The starting design is a nanobody directed at a translation elongation factor EFTu-like domain-containing protein from Candidatus Kerfeldbacteria, possibly a single domain of it.

Target sequence: MGIQGGNLEDFRGKVIKVFNHIRCVGIEVKKGTLNKGDILMFVKDGSLSLRNPKVYKYTQRIDSIEIDHQPVDKVEKRQRCGVKINIPIPGTLPPNGAVVTRVPAG

Starting nanobody: EVQLVESGGGQVETGGSLRLSCQASGSLSSYFQMAWFRQRPGKEREFVATIYIDNGATTYGSSVKGRFTISRDNAKSTVYLQMNSLKPEDTAVYYCYANWRYGPSWGQGTQVTVSS

Here is the predicted structure of the unmutated complex.
């Protein structure tokens, strides 16, 4: 039995807002769909400084997704959602403008 | 799957030094960021130091800045924490953390005990 469809390789999103106090980011889906349980990679070029990487990269399984503060299992193209970011290092949330892609589960 | 193995913990007197190692499975180039955290008795796990793998940039927690240095050896797939001027309040279990393409991973920890 295989896993039924999903746009695993063609998903693209963008971080459109960072909520530092609650450690969440807002994501707008640009292509494909975002599903609960997806592994997302956040990438931003140009985060240059002596104290930051040349390219921001972070990956996390997304176990909960909200639209308008309500839990959902799926987010479609053009929709905006909030996701919790679990990285424990201070000051390292995915920045505004980060490109979001899906990492295949394998 | 990621394996992170810490070593180098032990007992040392106040003012002494220790170097912790975290050996990571595979090549360090597979990782985005690595870090050290610690958990002092009765306290929550707290950030100690981090290194970004692509450019080597580092950041430190305020309580250890100037005394601890995070570094790496790509050939050995290892990240280090050099701890100098140790104090009793540095007594803790120290954990290695890594983020890579499939998400975060933690080591099992190594105990550091600083005696008076």
């Amino acid at each position: 039995m295989g896993i039924q469809g999903g746009n695993l390789e063609d998903f693209r999103g963008k971080v459109i807002k960072v909520f530092n106090h609650i450690r969440c980011v807002g994501i707008e889906v640009k292509k494909g769909t975002l599903n609960k349980g997806d592994i997302l990679m956040f990438v931003k070029d140009g985060s240059l400084s002596l104290r930051n990487p040349k390219v921001y990269k972070y990956t996390q399984r997304i176990d909960s997704i909200e639209i308008d503060h309500q839990p959902v299992d799926k987010v479609e193209k053009r929709q905006r959602c909030g996701v919790k970011i679990n990285i424990p290092i201070p000051g390292t949330l995915p920045p505004n403008g980060a490109v979001v892609t899906r990492v295949p589960a394998g | 799957e990621v394996q992170l193995v810490e070593s180098g913990g032990g007992q040392v007197e106040t003012g002494g030094s220790l170097r912790l190692s975290c050996q990571a499975s595979g090549s360090l180039s597979s990782y985005f960021q690595m870090a050290w955290f610690r958990q002092r008795p009765g306290k929550e796990r707290e950030f100690v130091a981090t290194i970004y793998i692509d450019n080597g940039a580092t950041t430190y927690g305020s309580s250890v800045k100037g005394r601890f240095t995070i570094s790496r050896d790509n050939a050995k797939s290892t990240v280090y924490l050099q701890m100098n001027s140790l104090k009793p309040e540095d007594t803790a279990v120290y954990y290695c953390y890594a983020n890579w393409r499939y998400g975060p991973s933690w080591g099992q920890g190594t105990q550091v005990t600083v005696s008076s």

Numbering runs sequentially along each chain, not by an antibody scheme. All structures here are computed, and every statement about binding is a prediction drawn from a modeled interface.

The nanobody covers two neighboring patches. Its Gln33, Phe37, Phe47, Thr50, Tyr97 and Trp106 surround the target's Pro88–Ile89–Pro90 loop. On the target's strands, Phe32 of CDR1 lies against Met41, Lys57 and Tyr58, while Asn99 and Arg101 of CDR3 hydrogen-bond to Thr59. CDR2 rests on target residues 51 to 53.

## Variant 1: position 32

F32H replaces the CDR1 phenylalanine that packs on target Met41, Lys57 and Tyr58. The predicted effect is positive, and this variant becomes the current lead.

His32 keeps the Lys57 and Tyr58 contacts and hydrogen-bonds to target Thr59. Binder Asp54 gains a salt bridge with Lys57, while Asn55 loses its bond to the backbone of target Asn52. A ring that can both pack and hydrogen-bond probably suits this partly polar surface.

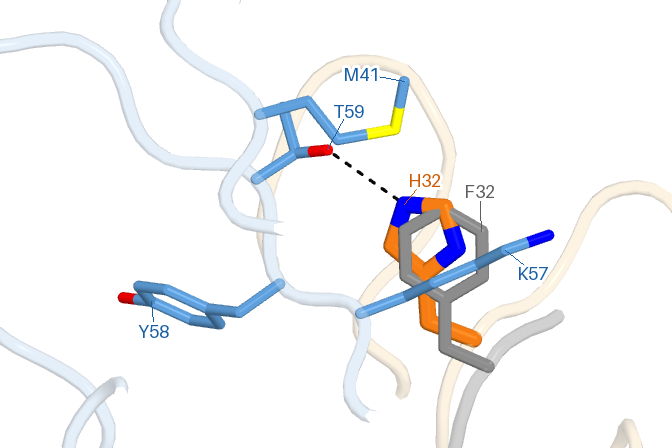
F32H beside target Met41, Lys57, Tyr58 and Thr59, with the old side chain gray, the new one orange and the target blue. The close-ups each come from a single predicted structure, whose polar contacts are dashed; a bond that most other predictions lack is treated as absent in the text.

## Variant 2: positions 33 and 104

Q33F changes a residue packed on target Ile89, and P104E one that grazes Thr59. The variant is predicted to bind more tightly, and both swaps enter the current lead.

Phe33 spans target Tyr58, Ile87 and Ile89, although binder Tyr97 lets go of Ile89. Glu104 only brushes target Pro88. An aromatic ring joining the two patches is an attractive explanation, but neither swap is tested alone.

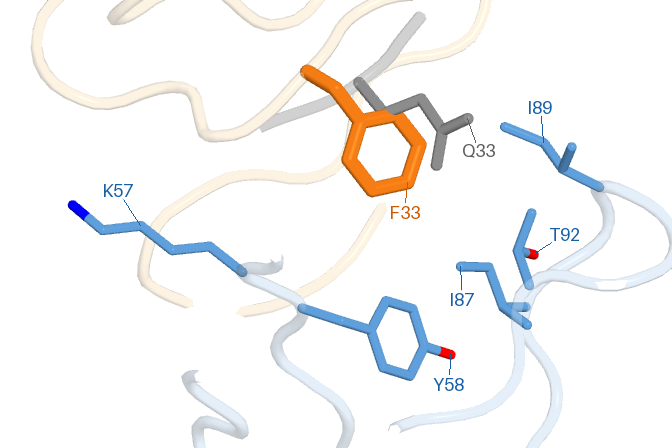
Q33F with target Lys57, Tyr58, Ile87, Ile89 and Thr92.

## Variant 3: positions 35, 50, 55 and 97

A35L, T50S, N55D and Y97F come together. In the current lead, Ala35 grazes target Ile89, Thr50 packs on it, Asn55 hydrogen-bonds to the backbone of target Pro53, and Tyr97 packs on Pro88. The set is predicted to be strongly deleterious.

Leu35 reaches Ile89, but binder positions 33, 47 and 50 all lose it. Binder Arg45 also approaches the like-charged target Arg23. Disturbed packing around Ile89 may account for much of the loss.

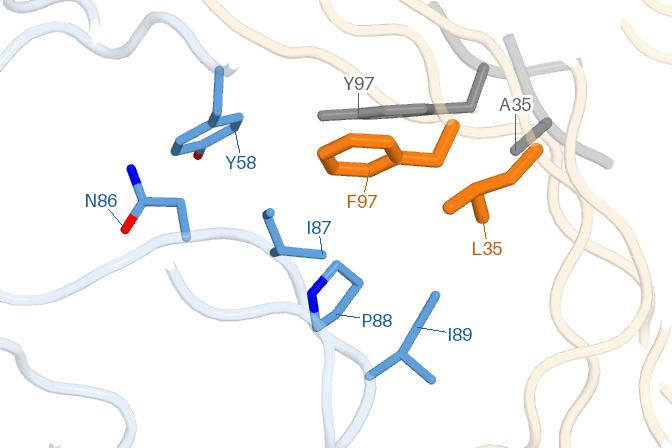
Y97F and A35L with target Tyr58 and residues 86 to 89.

## Variant 4: positions 54, 55, 97 and 99

D54N, N55S, Y97V and N99H alter the partners of target Lys57, Pro53, Pro88 and Thr59, respectively. The variant is predicted to bind far more weakly.

No reliable pose emerges. Losing a charge and an aromatic ring while changing two hydrogen-bonding residues may be too much at once.

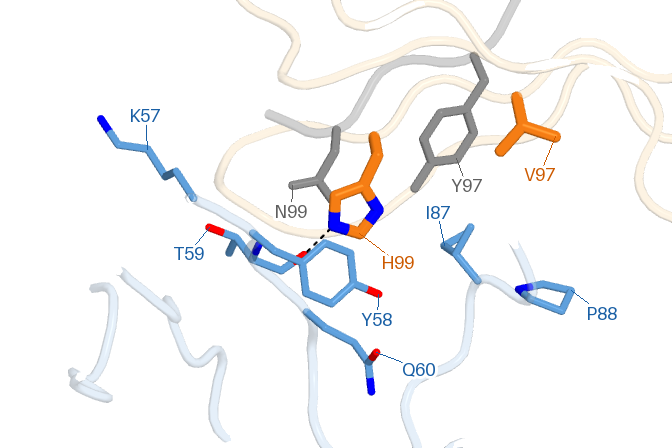
N99H and Y97V with target residues 57 to 60, Ile87 and Pro88.

## Variant 5: positions 97 and 102

Y97F and Y102I replace tyrosines resting on target Pro88 and on Val103 and Gly106, respectively. The predicted effect is strongly negative.

Phe97 shifts to target Ile87, Ile102 moves to Ile39, and binder Thr50 loses Ile89. Either tyrosine may help seat the nanobody in a way its less polar replacement cannot.

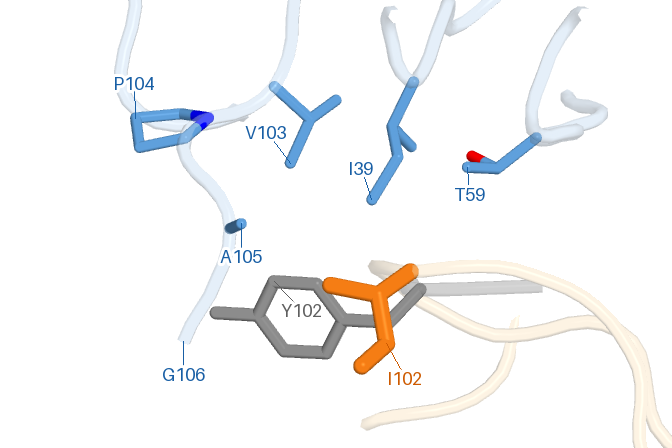
Y102I with target Ile39, Thr59 and residues 103 to 106.

## Variant 6: positions 52, 55, 97 and 103

Y52I, N55Y, Y97H and G103A are combined. Tyr52 skims target residues 55 to 57, Asn55 bonds to Pro53, Tyr97 packs on Pro88, and Gly103 grazes Thr59. The combination is predicted to be highly damaging.

The nanobody adopts a different pose, with Ile52 on target Ile89, Ala103 on Arg61, His97 just reaching Asn86, and Tyr55 without a steady partner. Such a rearrangement obscures each swap's contribution.

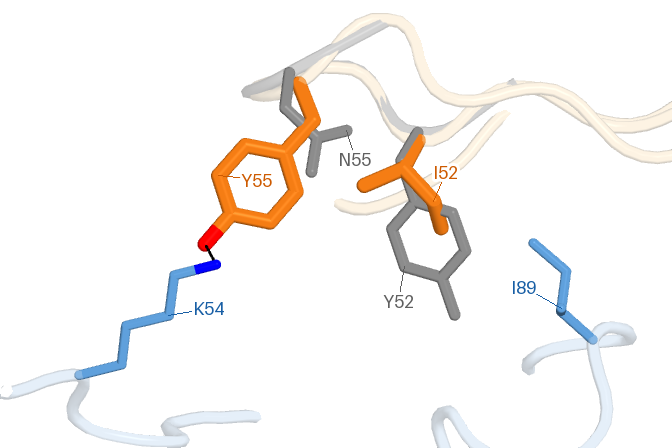
N55Y and Y52I with target Lys54 and Ile89, the old binder laid onto the new pose.

## Variant 7: positions 32, 57, 100 and 104

H32N, A57D, W100G and E104P change the histidine on target residues 57 to 59, an alanine with no steady contact, and residues that graze Thr59 and Pro88, respectively. Much weaker binding is predicted.

The model finds no dependable pose. Removing the histidine ring could matter, as could a glycine loosening CDR3.

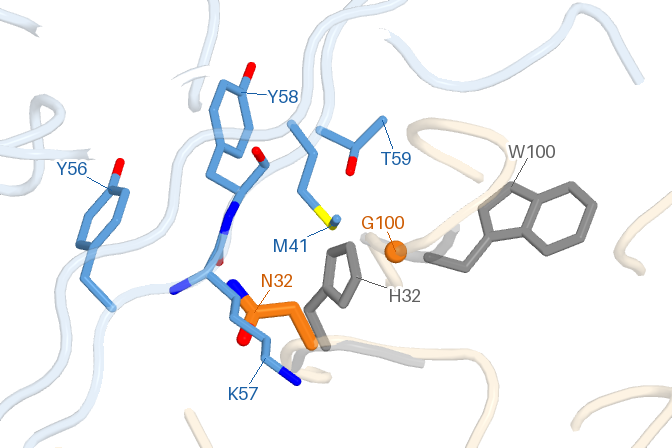
H32N and W100G with target Met41 and residues 56 to 59, the variant laid onto the earlier pose.

## Variant 8: position 35

A35M lengthens a side chain that only just reaches target Ile89. This single swap is predicted to be severely deleterious.

Met35 packs on target Ile87 and Ile89, and binder Glu104 picks up Asn86. However, Phe33 and Thr50 lose Ile89, and Phe47 loses Pro90. Alanine apparently leaves room for the target loop, whereas methionine, perhaps like leucine earlier, crowds out its neighbors.

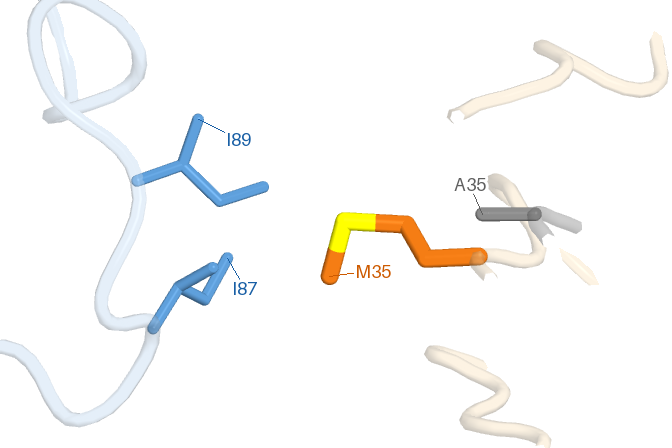
A35M with target Ile87 and Ile89.

## Variant 9: position 104

E104V replaces a glutamate in faint contact with target Pro88. The predicted effect is negative and large.

Val104 brushes target Tyr58, and binder Thr50 loses Ile89. These small changes do not explain so large a drop.

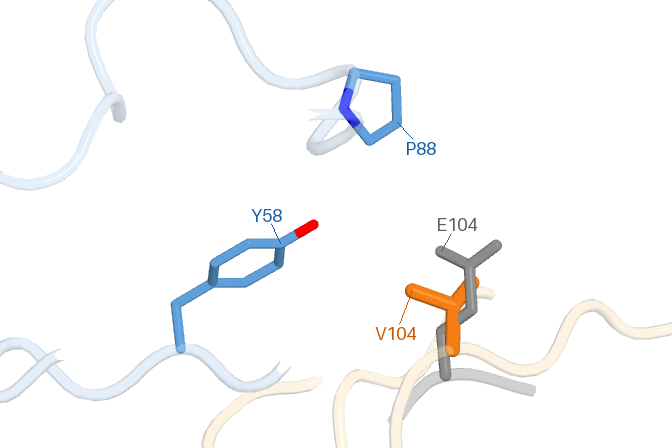
E104V with target Tyr58 and Pro88.

## Variant 10: position 101

R101V shortens an arginine that, in the current lead, only skims target Ile39, Thr59 and Val103. The swap is predicted to be neutral and is not carried forward.

Val101 packs on target Met41, as does binder His32. The long, charged side chain seems dispensable, yet the added hydrophobic contact brings no evident gain.

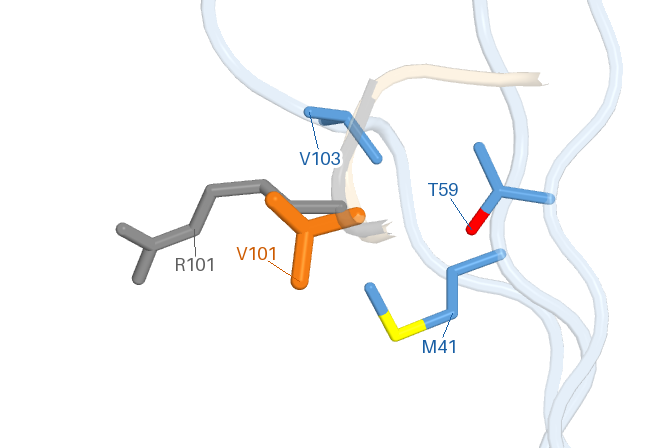
R101V with target Met41, Thr59 and Val103.

## Variant 11: positions 57 and 97

A57Y enlarges a residue with no steady partner, and Y97P removes the ring on target Pro88. The pair is predicted to bind more weakly.

Tyr57 packs on target Lys54, Pro97 and Phe37 contact Ile87, and Glu104 bonds to Asn86, while Asn55 loses its bond to Pro53. The new contacts may not repay the lost ones, and proline could also strain the binder's backbone.

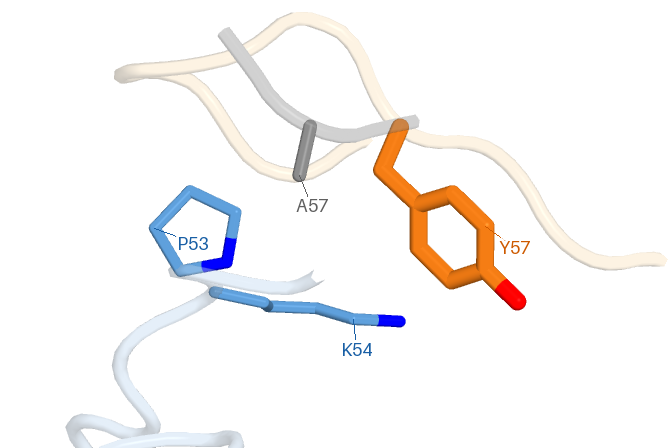
A57Y with target Pro53 and Lys54.

## Variant 12: position 32

H32S replaces the histidine that packs on target Lys57 and Tyr58 and bonds to Thr59. The swap is predicted to be damaging.

Ser32 retains only Lys57. It is polar but probably too short to reach the other partners. Together with the phenylalanine comparison, this suggests that both ring and polarity count.

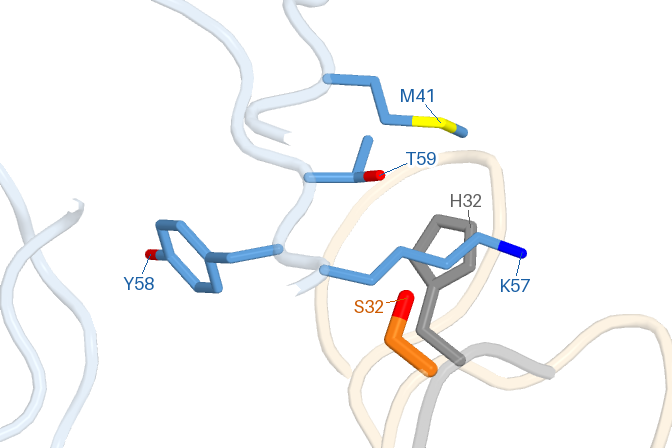
H32S with target Met41, Lys57, Tyr58 and Thr59.

## Variant 13: positions 97 and 102

Y97D and Y102R put charges in place of the rings on target Pro88 and on Val103 and Gly106. The predicted effect is sharply negative.

No convincing pose remains. These largely nonpolar partners probably offer little compensation for stripping water from charged groups.

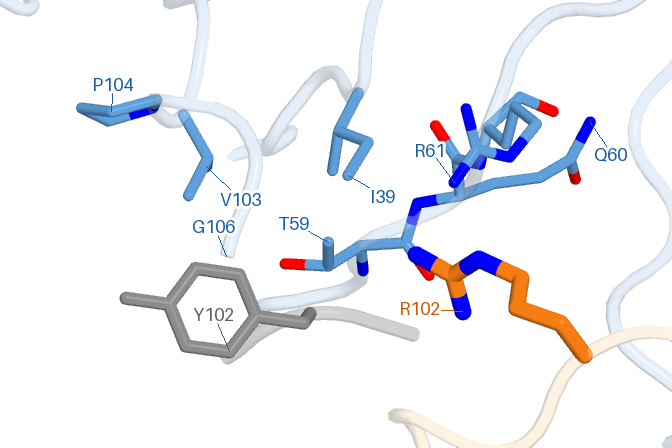
Y102R with target Ile39, residues 59 to 61, Val103, Pro104 and Gly106, the variant laid onto the earlier pose.

## Variant 14: positions 54, 57, 99 and 101

D54S, A57G, N99P and R101H affect the salt bridge to target Lys57, an unengaged alanine, the asparagine on Tyr58 and Thr59, and a loosely contacting arginine. Together they are predicted to be very deleterious.

The complex cannot be placed with confidence. Serine has no charge for the salt bridge and proline cannot donate a hydrogen bond, so several causes are plausible.

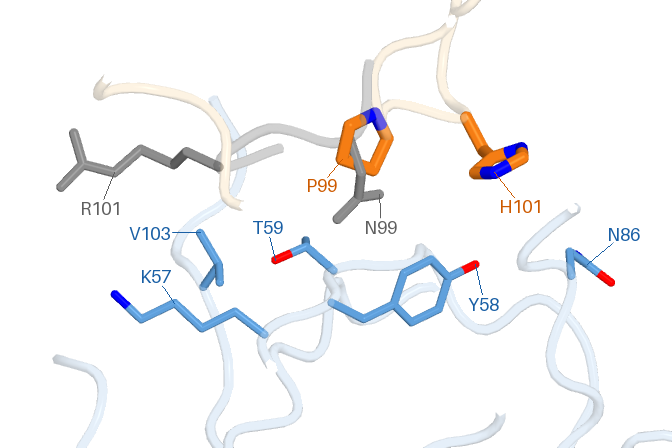
R101H and N99P with target residues 57 to 59, Asn86 and Val103, the variant laid onto the earlier pose.

## Variant 15: position 99

N99I replaces the asparagine that packs on target Tyr58 and hydrogen-bonds to the Thr59 backbone. The variant is predicted to bind much more weakly.

This swap alone leaves the pose undefined. Isoleucine is similar in size but branched and nonpolar, so it likely leaves the target backbone without a partner.

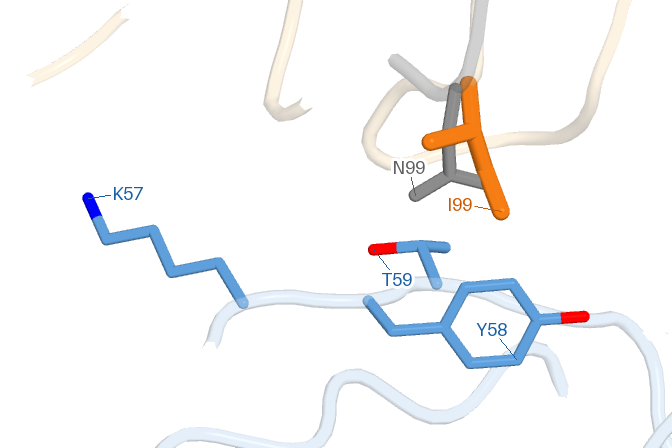
N99I with target Lys57, Tyr58 and Thr59, the variant laid onto the earlier pose.

## Variant 16: position 55

N55S shortens the side chain bonded to the backbone of target Pro53. It is predicted to be tolerated, with no real change, and the current lead stays.

Ser55 makes no steady contact. This peripheral hydrogen bond therefore seems to contribute little.

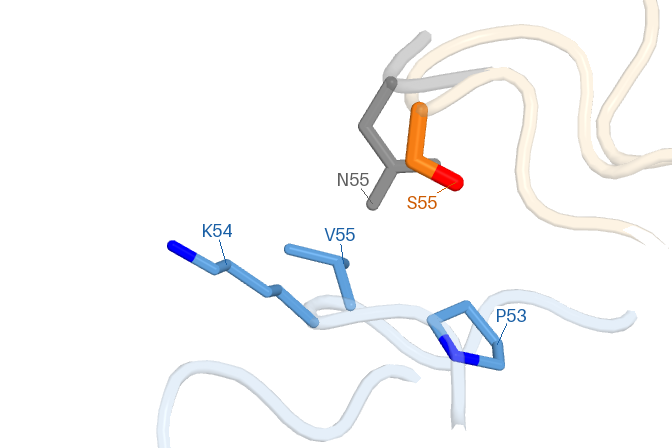
N55S with target Pro53, Lys54 and Val55.

## Variant 17: positions 33, 54, 101 and 103

F33M, D54N, R101Q and G103F change the ring on target Tyr58, Ile87 and Ile89, the acid paired with Lys57, and two residues grazing Thr59. The predicted effect is heavily negative.

No trustworthy pose is found. The missing ring, the neutralized acid or new bulk in CDR3 could each contribute.

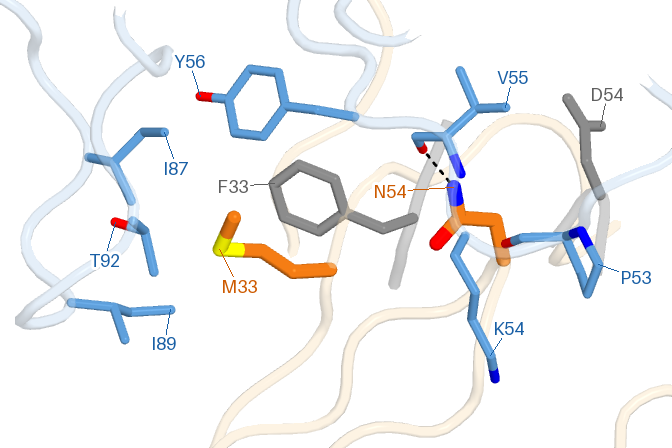
F33M and D54N with target residues 53 to 56, Ile87, Ile89 and Thr92.

## Variant 18: position 99

N99R puts a long, charged side chain where asparagine meets target Tyr58 and the Thr59 backbone. It is predicted to be severely damaging.

Again the pose is unresolved. Arginine can donate hydrogen bonds, so its result, alongside isoleucine's, suggests that the site needs compact geometry as well as polarity.

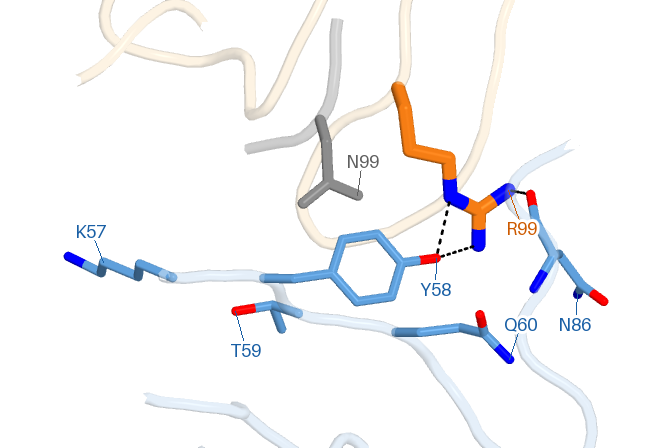
N99R with target residues 57 to 60 and Asn86.

## Variant 19: positions 34, 54, 55 and 57

M34L, D54E, N55Y and A57D are made together. Met34 and Ala57 have no steady contacts, Asp54 pairs with target Lys57, and Asn55 bonds to Pro53. The set is predicted to be advantageous and becomes the current lead.

Glu54 preserves the salt bridge, Tyr55 packs on target Val55, and Asp57 rests against Lys54, while Leu34 makes no steady contact. An acidic CDR2 with added aromatic packing plausibly complements this lysine-rich edge, though no swap is isolated. N55Y and A57D each appeared earlier in sets with poor predictions, showing how little a group's outcome says about its members.

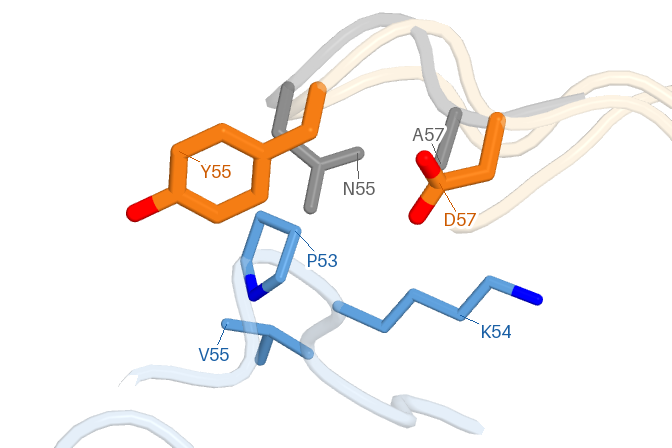
N55Y and A57D with target Pro53, Lys54 and Val55.

## The resulting design

Variant 19 is the best overall, carrying F32H, Q33F, M34L, D54E, N55Y, A57D and P104E. It has a confidently modeled interface and is predicted to bind far more tightly than the starting design.

Final nanobody: EVQLVESGGGQVETGGSLRLSCQASGSLSSYHFLAWFRQRPGKEREFVATIYIEYGDTTYGSSVKGRFTISRDNAKSTVYLQMNSLKPEDTAVYYCYANWRYGESWGQGTQVTVSS

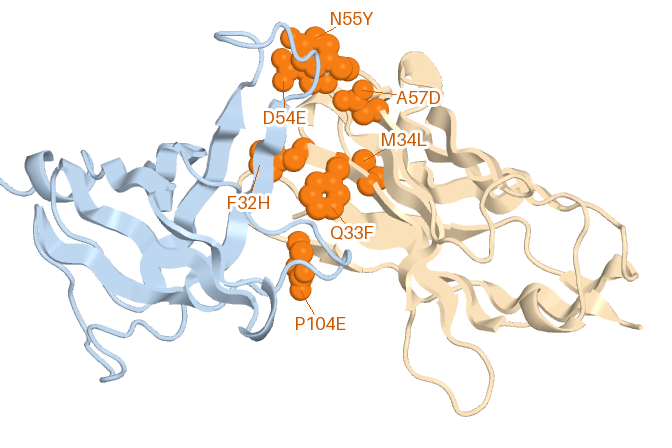
The whole final complex, with the target pale blue, the binder pale orange and side chains that differ from the start as orange spheres.

## What the target asks of a binder

Around the target's Ile87–Pro90 loop, the predictions favor a mostly aromatic cradle of binder Phe33, Phe37, Phe47, Thr50, Tyr97 and Trp106, with a small alanine at 35. Every variant replacing Tyr97 fares worse, although always alongside other swaps.

Along target Lys57–Thr59, they favor precisely sized polar partners: a hydrogen-bonding ring at binder position 32 and asparagine at 99. Beside that strand, the best design places an acid at 54 against target Lys57, tyrosine at 55 on Val55, and aspartate at 57 on Lys54. Its Tyr102 covers target Val103 and Gly106.

The predictions argue against bulk at binder position 35, serine at 32, isoleucine or arginine at 99 and, for unclear reasons, valine at 104. Positions 55 and 101 appear more forgiving. Above all, they favor new contacts that leave the packing on target Ile89 and the bonds to Thr59 intact.